# Substitutions in a minibinder against a CoA-binding domain protein

The target was a CoA-binding domain protein, and the sequence used may represent one domain of it. Its binding site consisted mostly of loops, with contributions from helices and a strand, and mixed hydrophobic side chains with charged ones.

Target sequence: MRDIEKILNSMQNIAIVGLSPSQTKPSHFVSKYLQDLGYKVYPIYPKEDFILSEKVYRNLKEIPFEIDTVVMFRKADFANKLFEDLLIKKIKNFWMQLGIINNEIMQKCQKYGINCVQDCCIKIELQKKENYD

Starting design, a minibinder of 88 residues: NRRARRLLRRVLRLLPSERARRFVRRNFEERVRRFRRQGGASERELLTRRFVRQLALRLWAGYLIEKDDDDDNDEENEIFLAFFRRVQ

A model of the two together, with the target as the first chain:
Amino acid sequence: MRDIEKILNSMQNIAIVGLSPSQTKPSHFVSKYLQDLGYKVYPIYPKEDFILSEKVYRNLKEIPFEIDTVVMFRKADFANKLFEDLLIKKIKNFWMQLGIINNEIMQKCQKYGINCVQDCCIKIELQKKENYD
Amino acid sequence: NRRARRLLRRVLRLLPSERARRFVRRNFEERVRRFRRQGGASERELLTRRFVRQLALRLWAGYLIEKDDDDDNDEENEIFLAFFRRVQ
């Protein structure tokens, strides 16, 4: 089973790194879509107190709840800074959104048993899965 | 080559600004190769409307990720959102 399928079949509690408050940003409208489907969304952003009616956290370690999936809308090298936190929080799934490529982190995720996807839109892939399930 | 230049021109026409076009030109060949490997696109498919639009979507998304949040252009974001919905 591909990592895309593993993530889509197992994700429930999703931290969104770079979830902008701007409704026209991909990070916002993709996260809104996930929320509308019933996924629990935890915004991570340097500003705002609430985004999509959810409390905003400043980093992954601040979230006091269990997180299974991290979706990132930040520049590729941010994933290098984030990786240690993925291990600390025992993250099972890491998804680098459309346009984000980091082969080093893909290899690290494979080594540490983290399902990892890059350069894909989770909304598009979820819609494909819903149409064929 | 001629086909690659045609593909670039078609993708560039879909982008909202000269800034986006400059970004796309810088990494075009590598990103095209990556997209082809992921989708399994044949040589015949490279200039189809579907391939051009899907490639443009990915390159535009990369441009938006590279922009600073403070250097935000809401018009470009709205155009992207409309394009994203059409391509699906």
């Amino acid at each position: 089973m591909r990592d895309i399928e593993k993530i889509l079949n197992s994700m429930q509690n999703i931290a969104i790194v770079g979830l902008s408050p701007s409704q026209t940003k991909p990070s916002h409208f993709v996260s809104k879509y996930l929320q509308d489907l019933g996924y629990k969304v935890y915004p991570i952003y340097p500003k705002e107190d609430f985004i999509l009616s959810e409390k905003v956290y400043r980093n992954l370690k601040e979230i006091p709840f269990e997180i299974d999936t991290v979706v990132m809308f930040r520049k590729a090298d941010f994933a290098n800074k984030l990786f240690e936190d993925l291990l600390i929080k025992k993250i099972k799934n890491f998804w680098m959104q459309l346009g984000i490529i980091n082969n080093e982190i893909m290899q690290k995720c494979q080594k540490y048993g983290i399902n990892c996807v890059q350069d894909c839109c989770i909304k598009i892939e979820l819609q494909k899965k819903e149409n064929y399930d | 080559n001629r086909r690659a230049r045609r593909l670039l021109r078609r993708v560039l026409r879909l982008l909202p600004s000269e800034r986006a076009r400059r970004f796309v030109r810088r990494n075009f060949e590598e990103r095209v190769r990556r997209f082809r490997r992921q989708g399994g696109a044949s040589e015949r498919e490279l200039l189809t409307r579907r391939f051009v639009r899907q490639l443009a979507l990915r390159l535009w998304a990369g441009y938006l990720i590279e922009k600073d949040d403070d250097d935000d252009n809401d018009e470009e974001n709205e155009i992207f959102l409309a394009f994203f919905r059409r391509v699906q």

Nothing was measured in a laboratory: every structure and every effect described here was computed.

In the starting design, binder helix 2 lay against target Gly99, Ile101, Gln118 and Asp119, and helix 3 covered target Phe73, Lys75, Leu98 and Ile100. An acidic binder loop paired with target Lys25 and Arg74, while helix 4 ran from target Thr24 past Phe29 to Ile124. Each candidate was made from, and compared with, the working design, meaning the highest-ranked design up to that point.

## Helices 4 and 2 at the flanks of the site

The first candidate carried p.Leu81Arg in helix 4, where the leucine had rested on target Phe29. The modelled interface improved, and the substitution was carried forward. Arg81 still lay against Phe29; elsewhere, binder Arg31 gained contact with target Ile101 and binder Asn77 lost contact with target Lys25. Leucine may have been a poor match for a partly exposed position, but the contacts did not establish a cause.

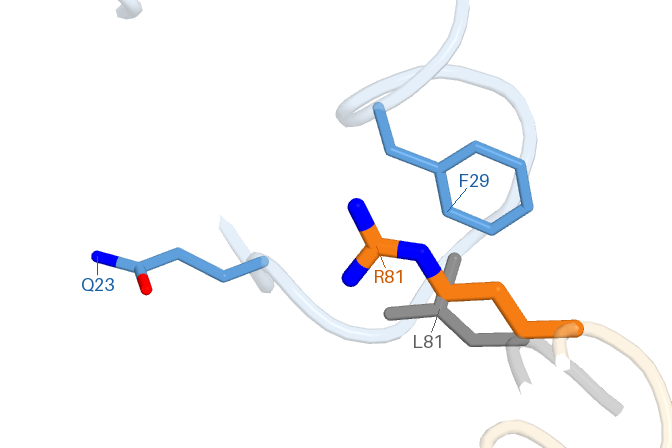
Close-up of p.Leu81Arg, with the old side chain in gray, the new one in orange, and target Gln23 and Phe29 in blue. In every panel, a dashed line is a polar contact in that particular model; the text follows the consensus of the predictions, so the two can differ.

In p.Arg34Val/p.Asp68Gly, the helix 2 arginine had contacted target Ile101 and Gln118 and formed a salt bridge with Asp119, whereas the loop aspartate had no stable partner. The predicted gain was large, and this candidate became the working design. Val34 touched only target Ile101, Gly68 grazed target Lys25, and binder Asp69 acquired a hydrogen bond to target Tyr45. A compact hydrophobic residue may suit Ile101, and glycine may have let the loop settle, but neither substitution was tested alone.

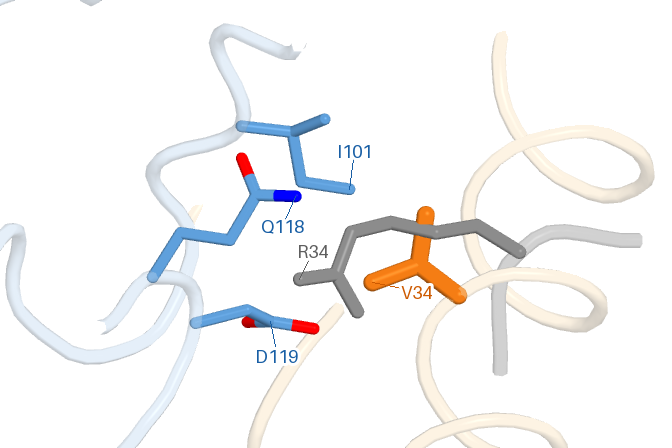
The p.Arg34Val substitution beside target Ile101, Gln118 and Asp119.

## Helices 3 and 2 along the central target loop

Binder Ile65 in helix 3, seated among target Phe73, Arg74, Lys75 and Ile100, was enlarged by p.Ile65Trp. This candidate ranked lower and was set aside. Tryptophan kept those neighbours, reached target Gly99 and hydrogen-bonded to the backbone of target Leu98. Further contacts appeared elsewhere, but binder Asp69, Asp72 and Asn77 lost interactions with target Tyr45, Lys25 and Thr24, respectively. Accommodating the bulky ring probably displaced the acidic loop and the start of helix 4.

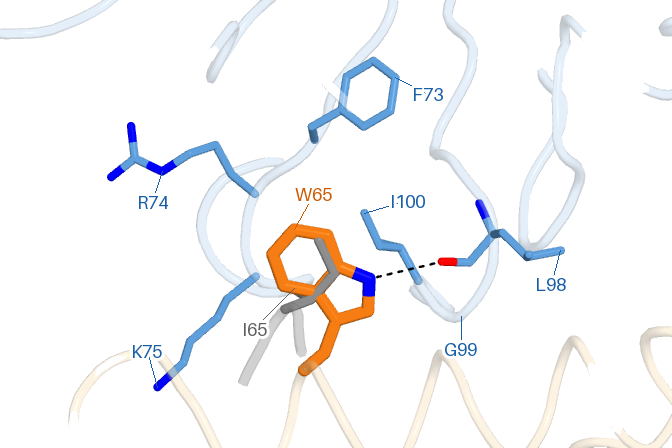
The p.Ile65Trp substitution among target Phe73, Arg74, Lys75, Leu98, Gly99 and Ile100.

The pair p.Ala61Asn/p.Gln88Tyr replaced a helix 3 alanine lying on target Leu98 and the terminal glutamine lying on target Ile124. Predicted affinity fell sharply, and neither substitution was kept. Both new residues retained their partners, and Asn61 added a hydrogen bond to the Leu98 backbone. However, binder Arg58 lost its packing against target Asp119, as did binder Phe84 against target Lys123. Crowding at position 61 was plausible, although the tyrosine could also have contributed.

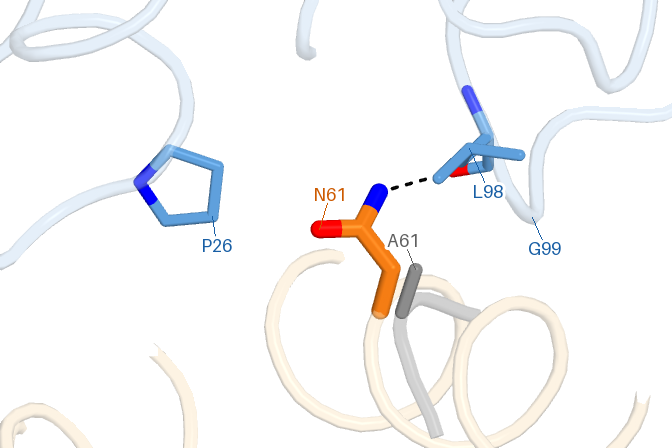
Target Pro26, Leu98 and Gly99 around p.Ala61Asn.

In helix 2, p.Arg37Gln neutralized an arginine that made no lasting contact with the target. The ranking was essentially unchanged, so Arg37 stayed. Glutamine found no partner either, suggesting that the position contributed little to the interface.

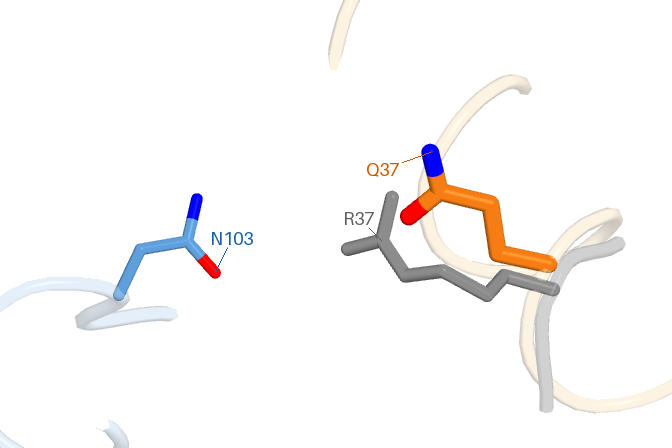
The p.Arg37Gln substitution with target Asn103.

The substitution p.Arg58Tyr altered a helix 3 residue that had lain across target Leu98 and Asp119. The modelled interface deteriorated markedly, and the arginine was retained. Tyrosine contacted target Gly99, Ile101 and Asp119 but left Leu98, while binder Arg31 lost its contact with Ile101. The ring may have intruded on the space used by Arg31, and it also removed a positive charge from beside the acidic Asp119.

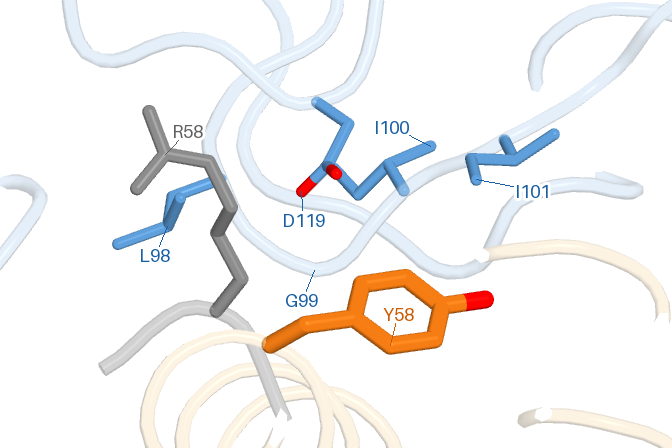
Close-up of p.Arg58Tyr with target Leu98, Gly99, Ile100, Ile101 and Asp119.

One helical turn further along, p.Gly62His added a side chain where the binder had only brushed target Gly99. No appreciable change in binding was predicted, and the working design kept its glycine. Histidine settled against Gly99, so there appeared to be room here but little reward for filling it.

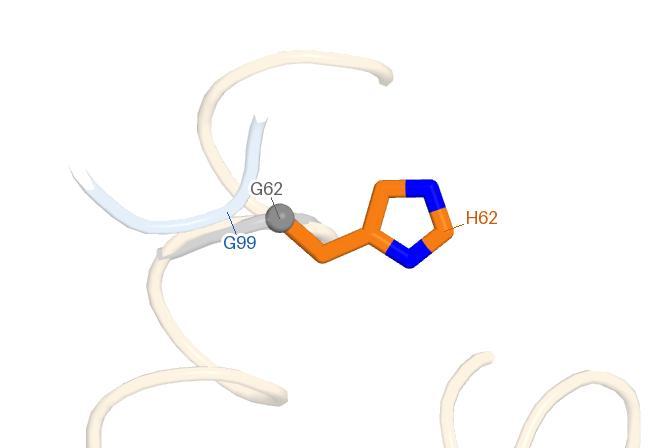
The p.Gly62His substitution next to target Gly99.

With p.Arg31Glu, the charge was reversed on a helix 2 residue that had hydrogen-bonded to the backbone of target Gly99 and leaned on target Ile101. A large predicted loss followed, and the candidate was dropped. Glutamate made no stable target contact. Arginine can donate a hydrogen bond to a backbone carbonyl, whereas the shorter, negatively charged glutamate cannot, which probably explained the loss.

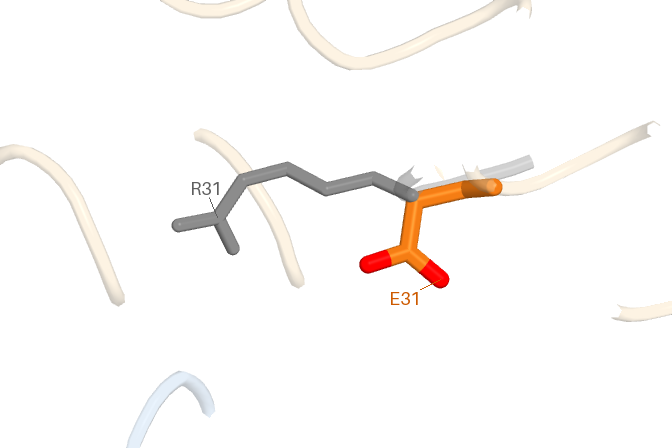
Close-up of p.Arg31Glu with the old binder overlaid on the new pose and no target residue near enough to be drawn.

Also in helix 2, p.Gln38Ser shortened a residue that had formed a hydrogen bond to the backbone of target Gln118. The candidate ranked about level with the working design and was not adopted. Serine no longer reached the target. The bond was evidently dispensable, perhaps because water could readily replace it.

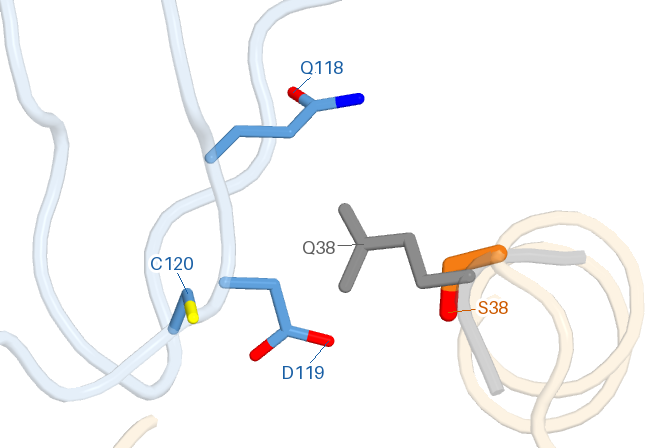
Target Gln118, Asp119 and Cys120 alongside p.Gln38Ser.

## The polar surroundings of helix 4

Binder Asn77, which had sat against target Thr24, was exchanged in p.Asn77Arg. This was predicted to impair binding severely, and the asparagine remained. The arginine could not be placed reliably, so contacts offered no explanation. One possibility was that a long, positive side chain fitted poorly against the target loop bearing Lys25.

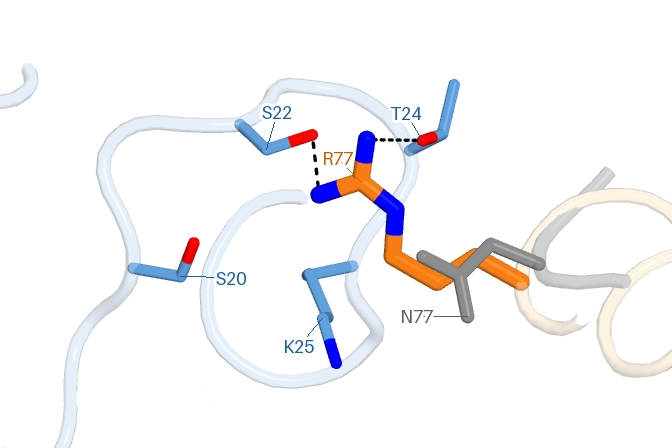
The p.Asn77Arg substitution with target Ser20, Ser22, Thr24 and Lys25.

Near the other end of the helix, p.Arg85Glu reversed the charge of a residue with no consistent target partner. Predicted affinity rose, and Glu85 joined Val34, Gly68 and Arg81 in the working design. The glutamate formed a salt bridge with target Lys123. The gain probably came from replacing a like charge near that lysine with a complementary one.

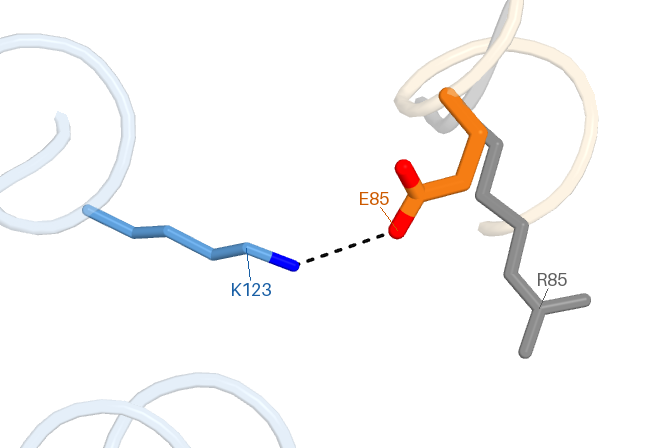
Close-up of p.Arg85Glu and target Lys123.

## The target-facing side of helix 3

The candidate p.Ala61Val placed a branched side chain where alanine had rested on target Leu98. It ranked far lower and was discarded. Valine made only marginal contact with Leu98. Although binder Arg58 gained a salt bridge to target Asp119, binder Arg31, Gln38 and Ile65 lost interactions with target Ile101, Gln118 and Phe73, respectively. Such widespread changes suggested that even a little extra bulk altered how the helix sat.

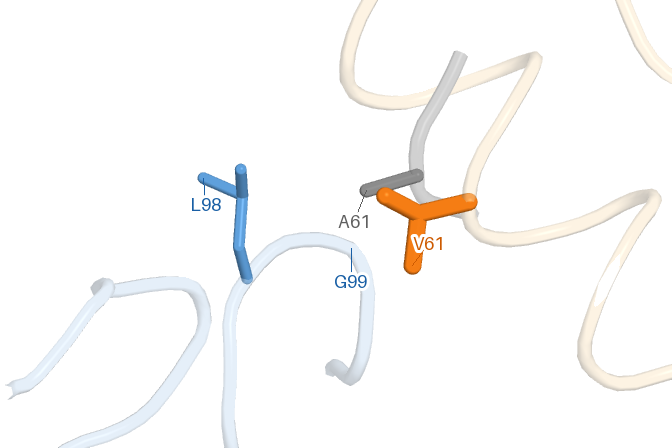
The p.Ala61Val substitution beside target Leu98 and Gly99.

At the end of helix 3, p.Glu66Pro replaced a glutamate that had lightly touched target Lys75. The result was a large predicted loss, leaving the working design unchanged. Proline packed against Lys75, but the neighbouring binder Ile65 lost contact with target Phe73. Proline lacks the amide hydrogen used in helical hydrogen bonding and may have distorted the turn that positioned Ile65.

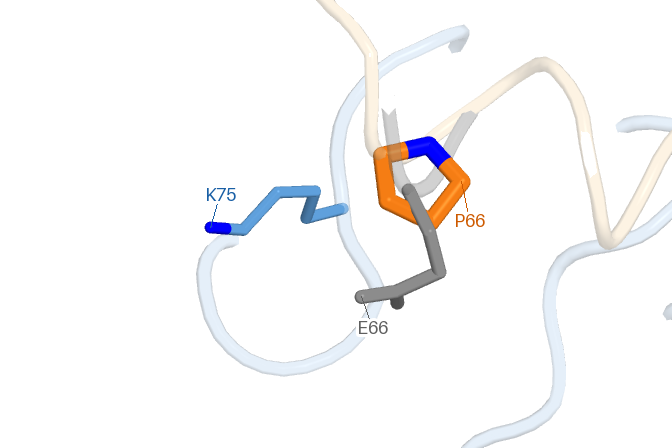
Target Lys75 next to p.Glu66Pro.

The binder alanine facing target Leu98 was varied again in p.Ala61Leu. Predicted affinity fell steeply, and Ala61 was retained. Leucine reached both Pro26 and Leu98 of the target, and binder Asp69 gained contact with target Tyr45, but binder Phe84 came away from target Lys123. Together with the valine and asparagine candidates, this pointed to a space best suited to a very small side chain.

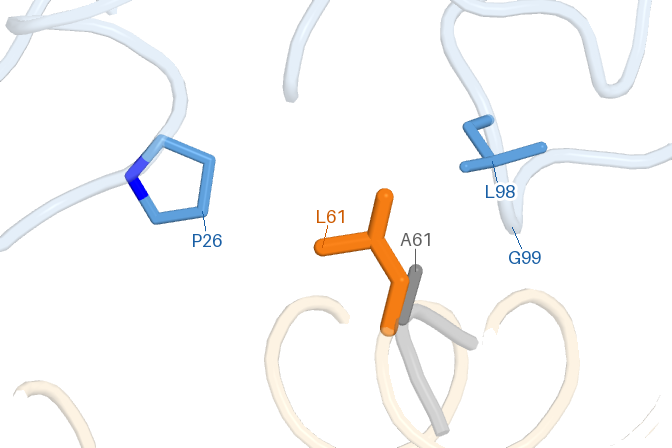
Close-up of p.Ala61Leu with target Pro26, Leu98 and Gly99.

In p.Ile65Asp/p.Asp74Glu, the isoleucine had packed against target Phe73, Lys75 and Ile100, and the helix 4 aspartate had hydrogen-bonded to target Thr24. The modelled interface deteriorated greatly, and the pair was rejected. Asp65 kept only Lys75, Glu74 had no stable partner, and binder Asn77 also lost its hydrogen bond to Thr24. Either a charge on the hydrophobic patch or the disrupted bonding around Thr24 could have been responsible, and their effects could not be separated.

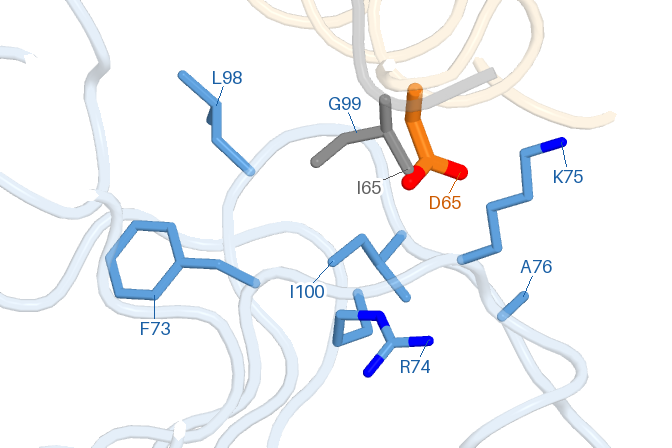
The p.Ile65Asp substitution amid target residues including Phe73, Lys75, Leu98 and Ile100.

## The edges near target Phe29 and Gln118

The substitution p.Arg81Ala truncated the helix 4 arginine lying on target Phe29. Predicted binding held roughly steady, and Arg81 stayed in place. Alanine still touched Phe29, although binder Asn77 lost its hydrogen bond to target Thor24. Neither length nor charge seemed necessary here, so the earlier gain may have reflected the removal of leucine, though the surrounding design had since changed.

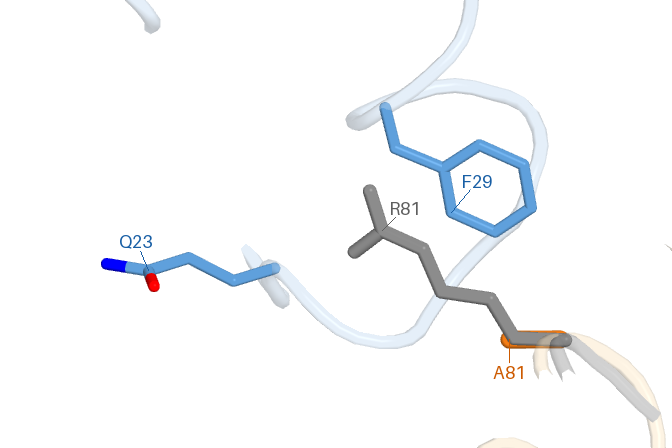
Target Gln23 and Phe29 with p.Arg81Ala.

In helix 2, p.Gln38Glu put an acid in place of the amide bonded to the backbone of target Gln118. The ranking hardly moved, and the substitution was not carried forward. Glutamate also hydrogen-bonded to Gln118, binder Arg37 gained a hydrogen bond to target Asn103, and binder Arg81 approached the like-charged target Lys123. As with serine, the position appeared tolerant of different polar side chains.

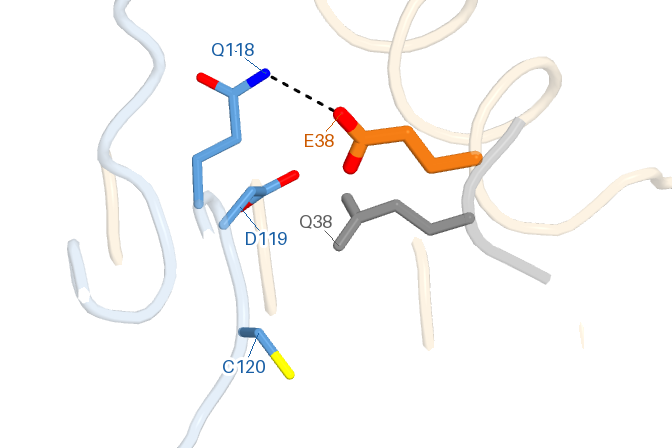
The p.Gln38Glu substitution beside target Gln118, Asp119 and Cys120.

The candidate p.Arg81Lys exchanged the arginine on target Phe29 for another basic residue. It produced neither a clear predicted gain nor a loss, and the working design stood. Lysine maintained the Phe29 contact, while binder Asn77 lost its hydrogen bond to target Thr24 and binder Glu85 its salt bridge to target Lys123. The benefit of Glu85 may therefore have depended more on local charge balance than on one fixed ion pair.

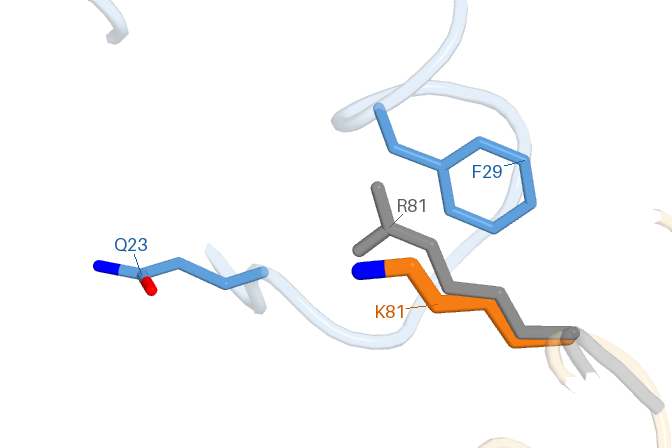
Close-up of p.Arg81Lys with target Gln23 and Phe29.

## The interface as a whole

The best design overall carried p.Arg34Val/p.Asp68Gly/p.Leu81Arg/p.Arg85Glu. It ranked far higher than the starting design, and its interface was predicted with confidence.

Final sequence: NRRARRLLRRVLRLLPSERARRFVRRNFEERVRVFRRQGGASERELLTRRFVRQLALRLWAGYLIEKGDDDDNDEENEIFRAFFERVQ

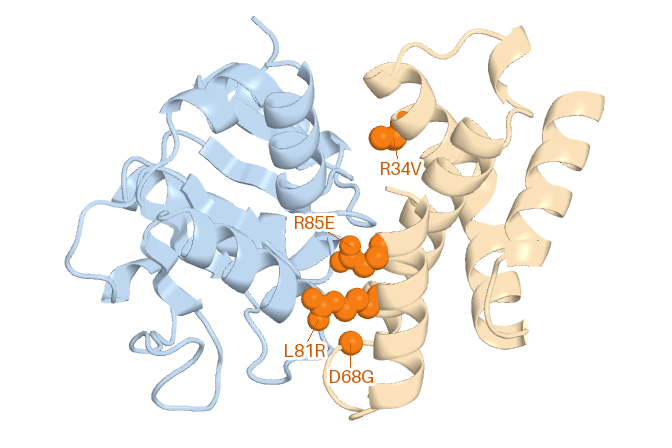
The whole final complex, with the target in pale blue, the binder in pale orange, and side chains that differ from the start as orange spheres.

The predictions favored a binder whose helix 3 fitted closely against the target loop from Leu98 to Ile101. That meant a small alanine at binder position 61, a medium-sized hydrophobic isoleucine at 65 against target Phe73 and Ile100, and arginines at 31 and 58 to meet the backbone of target Gly99 and the acidic Asp119. Binder Val34 and Gly68 were favored as a pair.

Around this core, the preferred model placed acidic binder residues opposite basic target residues: Asp69 by Lys25 and Arg74, and Glu85 by Lys123. The short polar side chains of binder Asp74 and Asn77 engaged target Thr24. Binder Phe80 and Phe84 covered target Pro26, Phe29 and Ile124, although neither was varied. Binder positions 37, 38 and 62 tolerated the substitutions tried, and arginine, lysine and alanine served about equally at 81.

The predictions argued against extra bulk at binder positions 61 and 65, tyrosine at 58, an acid at 31, proline at 66 and arginine at 77, and less directly against an acid at 65. Several lower-ranked candidates added local contacts while losing others further away, so preserving the fit of the helices appeared to matter more than enlarging any single contact.